# Fitting a minibinder to the regulator of nucleoside diphosphate kinase

A lone tyrosine supplies the only aromatic ring in a largely helical site on the regulator of nucleoside diphosphate kinase protein from Alphaproteobacteria. Our 90-residue minibinder faces this target with two helices.

Target sequence: MCPASRRSRPAIDMTLIERLDTLAGAAIARLPDVAYPLITKLTSARLLAPARLPSDVVTIGSEVLYHDDQGARDRRVTLSWPEDADISRRSVSILTPVGVALLGLSAGDRFQWQTRAGERRSLTVLQVGSEPRPGTTPAAPRPGLS

Starting binder: QELRERRRRIRERFKRLRREFRAFRIFFAATIEYFEESGGPEARREFREVEEIFEEYQERFRKRYLQLDKKMAELRREERRARRRRRRAQ

Predicted complex (target, then binder):
Amino acid sequence: MCPASRRSRPAIDMTLIERLDTLAGAAIARLPDVAYPLITKLTSARLLAPARLPSDVVTIGSEVLYHDDQGARDRRVTLSWPEDADISRRSVSILTPVGVALLGLSAGDRFQWQTRAGERRSLTVLQVGSEPRPGTTPAAPRPGLS
Amino acid sequence: QELRERRRRIRERFKRLRREFRAFRIFFAATIEYFEESGGPEARREFREVEEIFEEYQERFRKRYLQLDKKMAELRREERRARRRRRRAQ
Repeated sequence: MCPASRRSRPAIDMTLIERLDTLAGAAIARLPDVAYPLITKLTSARLLAPARLPSDVVTIGSEVLYHDDQGARDRRVTLSWPEDADISRRSVSILTPVGVALLGLSAGDRFQWQTRAGERRSLTVLQVGSEPRPGTTPAAPRPGLS
Repeated sequence: QELRERRRRIRERFKRLRREFRAFRIFFAATIEYFEESGGPEARREFREVEEIFEEYQERFRKRYLQLDKKMAELRREERRARRRRRRAQ
């Protein structure tokens, strides 16, 4: 579970909410460490019409470059539905800790969670999409102001 | 065991809270769609007032979720301690 963050609020495409909620509900028994954080994120997120969702917000289908603080490395993945996940295509399922962490974040956002063993993990979104964003200042994460 | 009962209670409260918030979310999504289809620039101002009310309700749900999350985290710690004691006793 992520503590209340003041850096930014996740933004989620309202047309996806029902499917995401259904997935989270179905996963409670088998994957509680993923399902509950997903439910929590859906509860705190801003719901936006597709036309209002900024292009730099991670949604299903987004290609994302992120920094993994635990491994101290950058990774490029595509966020996908569970049935579309494919390791050979660097496709990460929404029903994984990384998938839940990425959903709704924007470039520069950071998300923290705890693993099942109680370890704190975090990631920072560096880029959404395959091209660097014009006018982007240093990639260091910035505290959010709302 | 007492820990199993507490886990069940917390899970039930999460499920109930999720259902309540889902109903609220469906209503809000319909409201968004209505204003996007029927409104022009002036409807955006009206929608912002509705959006503020929605955010207040969402904040109330968020606080309830955070409290349950704290209880679950505490329970997980106690469950880990209980497992260690059982392994030593065997």

Every structure and binding change here is computed, not measured. Each variant edits the working design, meaning the best binder so far.

## Around target Met14 and Asp21

Binder Ile26 grazes target Glu18, and binder Ala29 just reaches target Met14. In what direction, if any, would Ile26Leu/Ala29Val move predicted binding? Sharply upward, so this becomes the working design. Leu26 still only grazes Glu18, but Val29 and binder Glu33 now rest against Met14. Valine's extra bulk plausibly fills a gap, although neither edit is tested alone.

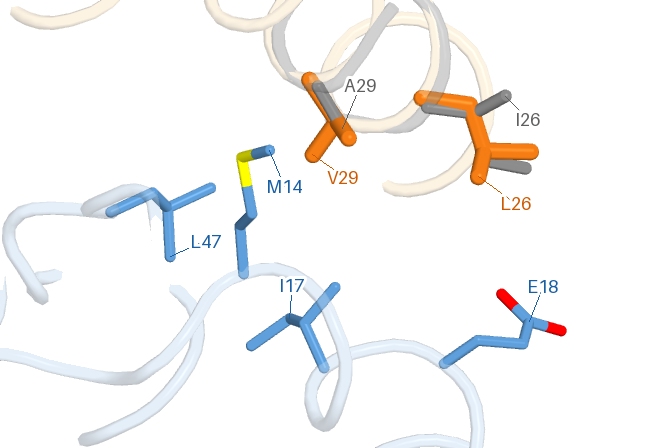
Ile26Leu/Ala29Val, with old side chains gray, new ones orange, and target Met14, Ile17, Glu18 and Leu47 blue. The close-ups each come from a single predicted structure, whose polar contacts are dashed; a bond that most other predictions lack is treated as absent in the text.

Binder Arg25 lies across target Ile17 and Leu47 and forms a salt bridge with Asp21. Binder Gln58 hydrogen-bonds to target Arg9 and the backbone of Thr43 and Ala45. Is Arg25Phe/Gln58Leu predicted to be the better binder? No, far worse, and it is dropped. The variant cannot be placed reliably on the target, perhaps because neither new side chain can make those polar bonds.

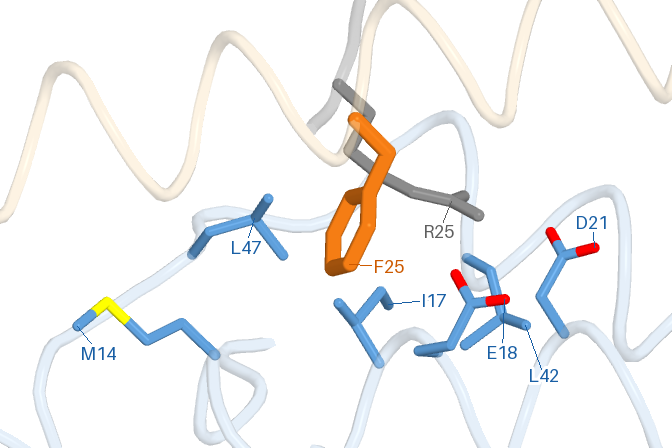
Arg25Phe, laid onto the earlier pose, near target Ile17, Asp21 and Leu47.

## Outside the contact surface

Binder Arg9 and Arg81 make no lasting contact with the target. How is predicted binding affected by Arg9Glu/Arg81Glu? It isn't, really, and the working design stands. Neither glutamate engages the target, which probably explains why both charge reversals are tolerated.

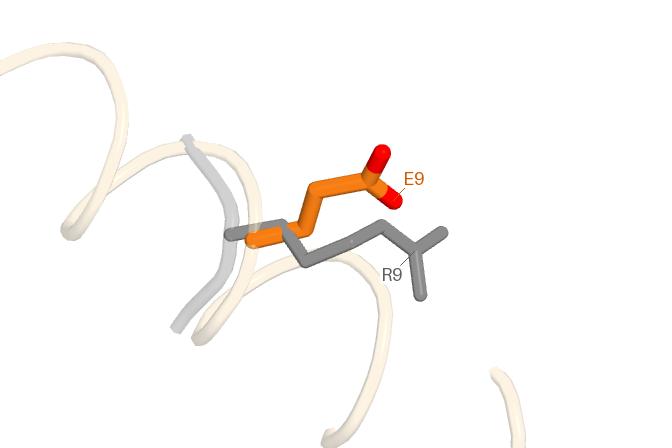
Arg9Glu, with the old binder laid onto the new pose and no target residue close enough to draw.

## Around target Arg9 and Thr43

Binder Glu55 pairs with target Arg9, while binder Tyr65 currently has no steady partner. True or false: Glu55Asp/Tyr65Phe is predicted to bind less tightly than the working design? False; it is modelled as tighter, and both edits carry forward. Asp55 keeps the salt bridge on a shorter side chain, and Phe65 settles against target Thr43. A ring without a hydroxyl may suit threonine's methyl group, but either edit could be responsible.

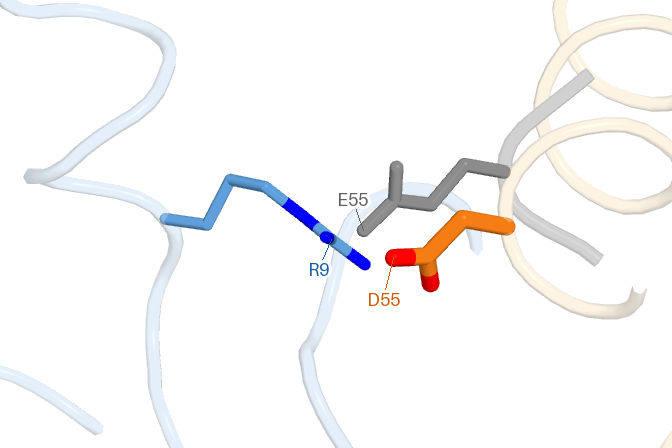
Glu55Asp beside target Arg9.

Binder Arg18 holds target Asp21 through a salt bridge and a hydrogen bond to its backbone, and binder Phe65 covers target Thr43. Does Arg18Lys/Phe65Asn undermine the predicted binding? Yes, severely, so it is discarded. No trustworthy arrangement of the complex emerges. Lysine lacks arginine's spread of hydrogen-bond donors and asparagine lacks a broad nonpolar face, and either loss might matter.

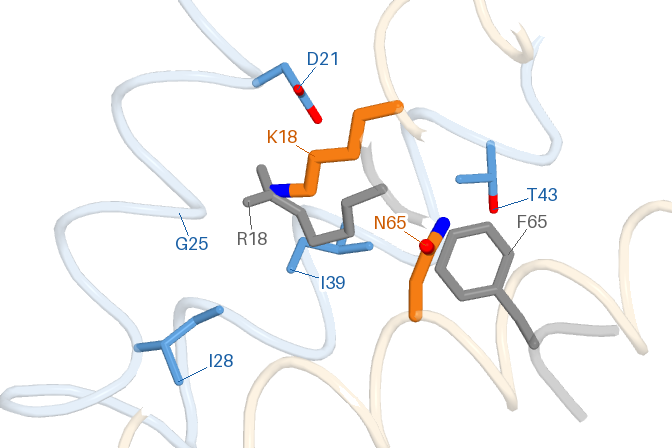
Arg18Lys/Phe65Asn with target Asp21, Gly25, Ile28, Ile39 and Thr43.

Binder Phe21 leans on target Thr43, while binder Arg62 brushes Thr43 and Ser44. What might Phe21Tyr/Arg62Ser do to recognition of the target? Predicted recognition suffers, and the edits are left behind. Tyr21 and Ser62 gain hydrogen bonds to the target backbone at Leu42 and Thr43, respectively, but binder Gln58 loses its bond to target Arg9. The new bonds may not repay the cost of stripping water from the hydroxyls.

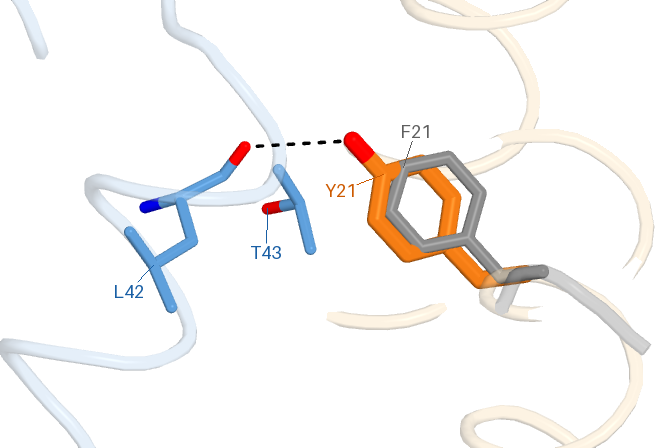
Phe21Tyr beside target Leu42 and Thr43.

## The flanks at target Arg52 and Tyr36

Binder Glu36 touches target Ala49 and forms a salt bridge with Arg52, and binder Phe65 sits against target Thr43. Which way, if any, would Glu36Ala/Phe65Tyr move predicted binding? Steeply downward, so the working design stays. Ala36 has no stable contact, whereas Tyr65 meets target Ile39 and Thr43. Since earlier working designs accommodate Tyr65, the missing salt bridge is the likelier cause.

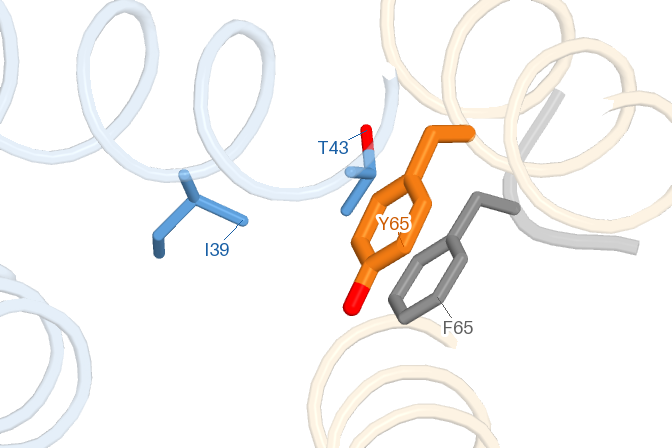
Phe65Tyr beside target Ile39 and Thr43.

Binder Phe14 nestles against Ile39 and the site's tyrosine, Tyr36, on the target; binder Glu51 has no regular partner. Is Phe14Ile/Glu51Trp predicted to be the better binder? No, much worse, and it is set aside. Trp51 finds target Leu47, but Ile14 only skims Tyr36, and binder Ile32 and Phe65 lose their hold on target Leu47 and Thr43. Isoleucine may reach too little, or tryptophan may crowd its neighbours.

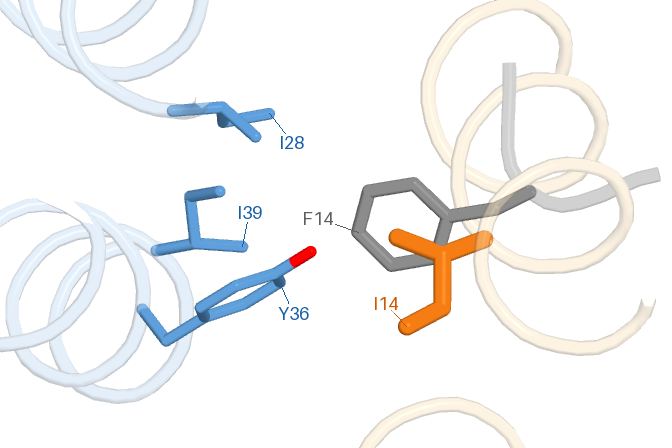
Phe14Ile with target Ile28, Tyr36 and Ile39.

Binder Phe14 again starts against target Tyr36 and Ile39, and binder Arg25 against target Ile17, Asp21 and Leu47. True or false: Phe14Leu/Arg25Tyr is expected to bind less tightly? False; predicted binding is roughly equal, and the working design is retained. Leu14 contacts target Ile28 and Tyr36, while Tyr25 lies along Ile17 and Glu18 and hydrogen-bonds to Asp21. That bond, impossible for the phenylalanine tried earlier, may stand in for the salt bridge.

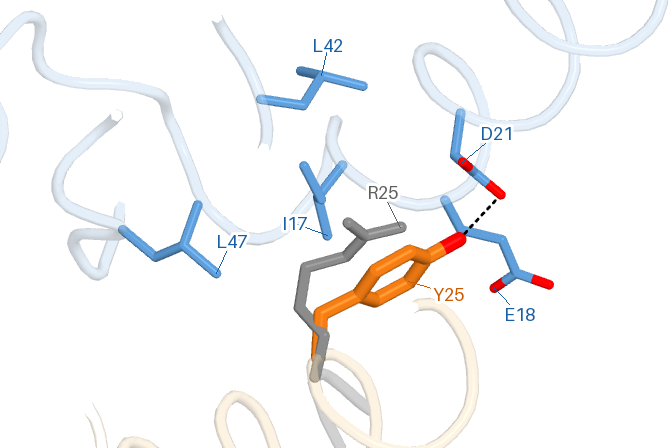
Arg25Tyr with target Ile17, Glu18, Asp21, Leu42 and Leu47.

Binder Leu26 lightly touches target Glu18, and binder Ile32 spans target Met14 and Leu47. Does Leu26Met/Ile32Phe undermine what the working design does well? Yes, predicted binding weakens, and neither edit stays. Met26 finds no partner, Phe32 keeps Met14 but trades Leu47 for Ala49, and the binder shifts on the target. The ring may be too bulky here.

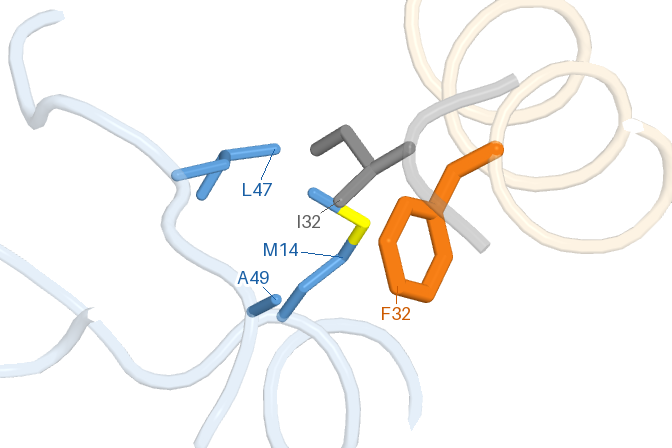
Ile32Phe with target Met14, Leu47 and Ala49.

Binder Asp69 and Ala73 have no consistent contact with the target. How is predicted binding affected by Asp69Ile/Ala73Glu? Positively, and both edits join the working design. Ile69 and Glu73 now press against target Tyr36, and binder Phe14 also reaches target Ile28. Covering the tyrosine ring with side-chain carbons probably helps, though the credit cannot be divided.

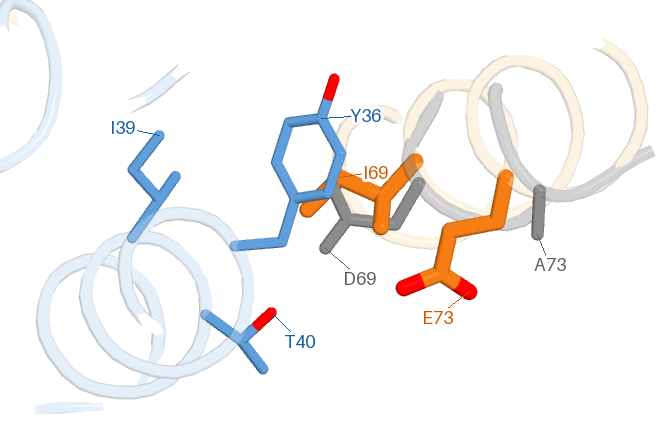
Asp69Ile/Ala73Glu, with the old binder laid onto the new pose, near target Tyr36, Ile39 and Thr40.

## The patch at target Leu47

Binder Ile32 bridges target Met14 and Leu47, and binder Glu36 meets target Ala49 and Arg52. What effect would Ile32Met/Glu36Val have on recognition? It suffers in the prediction, so the variant is dropped. Met32 retains only Met14, and Val36 makes no lasting contact. As with alanine at position 36, losing the charge opposite Arg52 is a plausible cost.

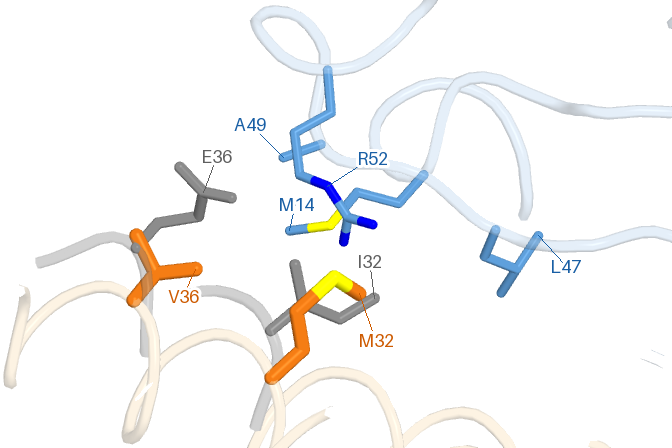
Ile32Met/Glu36Val with target Met14, Leu47, Ala49 and Arg52.

Binder Phe54 has no steady target contact, unlike Ile32 on target Met14 and Leu47. In what direction, if any, would Ile32Met/Phe54Ile move predicted binding? Downward, leaving the working design in place. Met32 again loses Leu47, and Ile54 stays off the target. Methionine may fit less snugly, or removing the ring may disturb the binder's own packing.

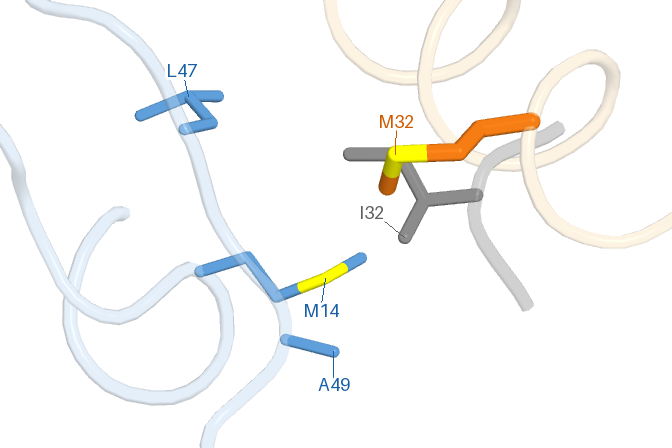
Ile32Met with target Met14, Leu47 and Ala49.

## Around target Glu18 and Arg6

Neither Lys15 nor Arg80 of the binder steadily engages the target. Is Lys15His/Arg80Glu predicted to be the better binder? No, far worse, and it is not kept. His15 meets target Gly25, the binder shifts, and its Arg25 loses contacts with target Ile17, Glu18 and Asp21. That rearrangement may be costly, but the contacts do not reveal which edit drives it.

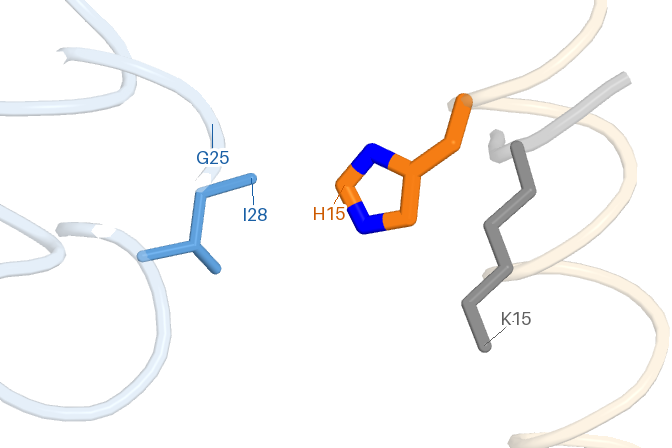
Lys15His beside target Gly25 and Ile28.

Binder Arg22 forms a salt bridge with target Glu18, while binder Arg80 has no target partner. How is predicted binding affected by Arg22Thr/Arg80Glu? Very negatively, so the working design stands. Thr22 touches target Ile17 instead, and the binder shifts, with the same losses at Arg25. The broken salt bridge may contribute, yet Arg80Glu, shared with the previous variant, is also suspect despite making no contact.

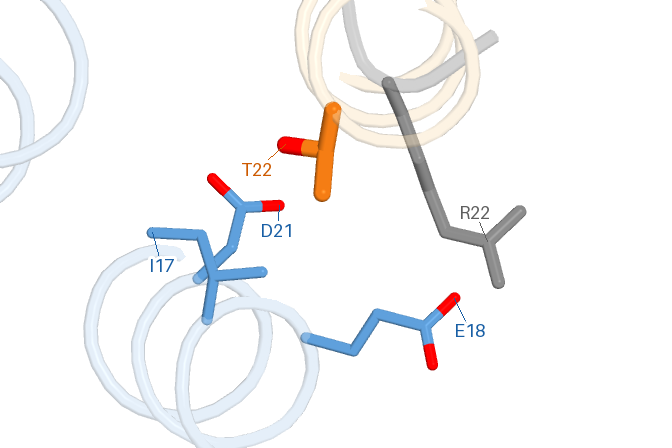
Arg22Thr with target Ile17, Glu18 and Asp21.

Binder Asp55 now pairs with target Arg6 and Arg9, and binder Ile69 covers target Tyr36. True or false: Asp55Leu/Ile69Lys is predicted to bind less tightly? True, by a wide margin, and it is rejected. Leu55 touches Arg9 but cannot form salt bridges, and Lys69 lets go of Tyr36. Both edits seem to mismatch the chemistry opposite them.

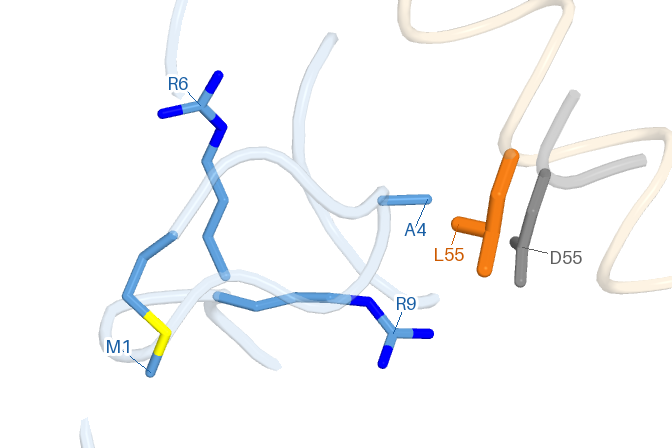
Asp55Leu with target Met1, Ala4, Arg6 and Arg9.

## Beside target Met14, Glu18 and Thr40

Binder Ile32 and Glu33 both rest on target Met14, with Ile32 also on Leu47. Does Ile32Met/Glu33Leu undermine the predicted binding? Yes, and the edits are not adopted. Leu33 keeps Met14, and Met32 reaches target Met14, Leu47 and Leu48, so these contacts do not explain the decline. Every Met32 variant fares worse, perhaps because a flexible side chain costs more to hold still, but each carries a second edit.

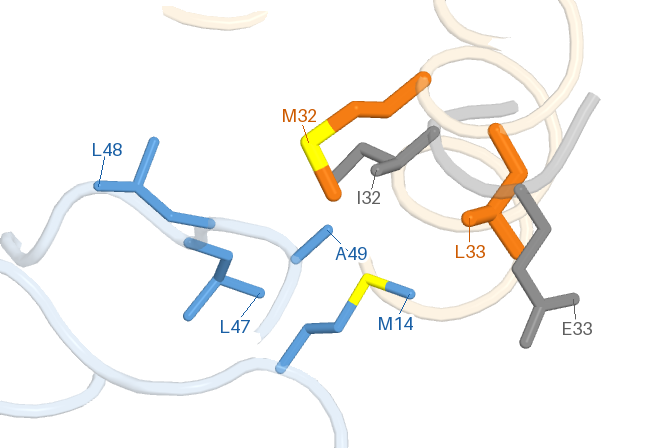
Ile32Met/Glu33Leu with target Met14, Leu47, Leu48 and Ala49.

Binder Arg22 pairs with target Glu18, and binder Leu66 skims target Thr40. What would Arg22Lys/Leu66Arg mean for recognition? It looks essentially the same in the prediction, and the working design is unchanged. Lys22 preserves the salt bridge, while Arg66 makes no steady contact. A positive charge may be enough at position 22.

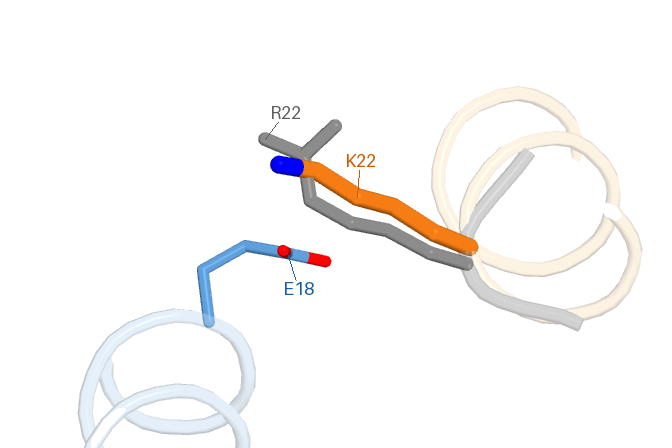
Arg22Lys beside target Glu18.

## The whole interface

The best design carries Ile26Leu/Ala29Val/Glu55Asp/Tyr65Phe/Asp69Ile/Ala73Glu and is predicted to bind far better than the starting binder.

Final binder: QELRERRRRIRERFKRLRREFRAFRLFFVATIEYFEESGGPEARREFREVEEIFDEYQERFRKRFLQLIKKMEELRREERRARRRRRRAQ

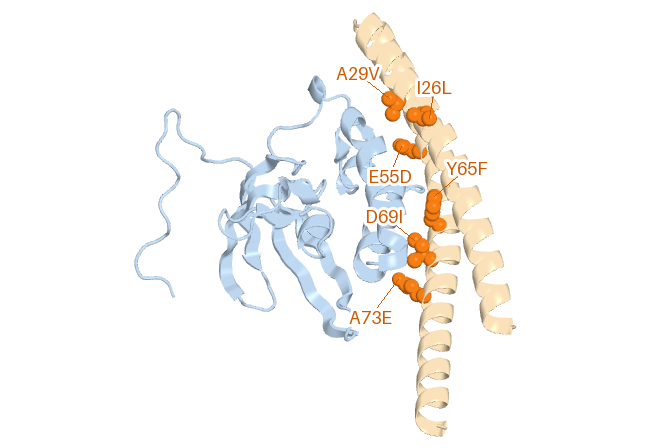
The final complex, with the target pale blue, the binder pale orange, and side chains that differ from the start as orange spheres.

The predictions favor close nonpolar packing framed by matched charges, though paired edits make each position's role an inference. For packing, they favor compact, branched Val29 and Ile32 over target Met14, and Phe21 and Phe65 against target Thr43. Around target Tyr36, they favor cover from binder Phe14, Ile69 and Glu73, with leucine apparently tolerated at 14.

Opposite the target's acidic Glu18 and Asp21, they favor binder Arg18, Arg22 and Arg25, with lysine at 22 or tyrosine at 25 as plausible substitutes. Opposite the target's arginines, they favor acids: Asp55 facing Arg6 and Arg9, and Glu36 facing Arg52. Binder Gln58 supplies hydrogen bonds to the target backbone.

The predictions argue against putting purely nonpolar side chains in place of these polar partners, methionine or phenylalanine at 32, or lysine at 69. They also counsel caution with isoleucine at 14, tyrosine at 21, asparagine at 65 and glutamate at 80. Above all, they favor designs that add packing while preserving the charge pairs and the binder's position on the target.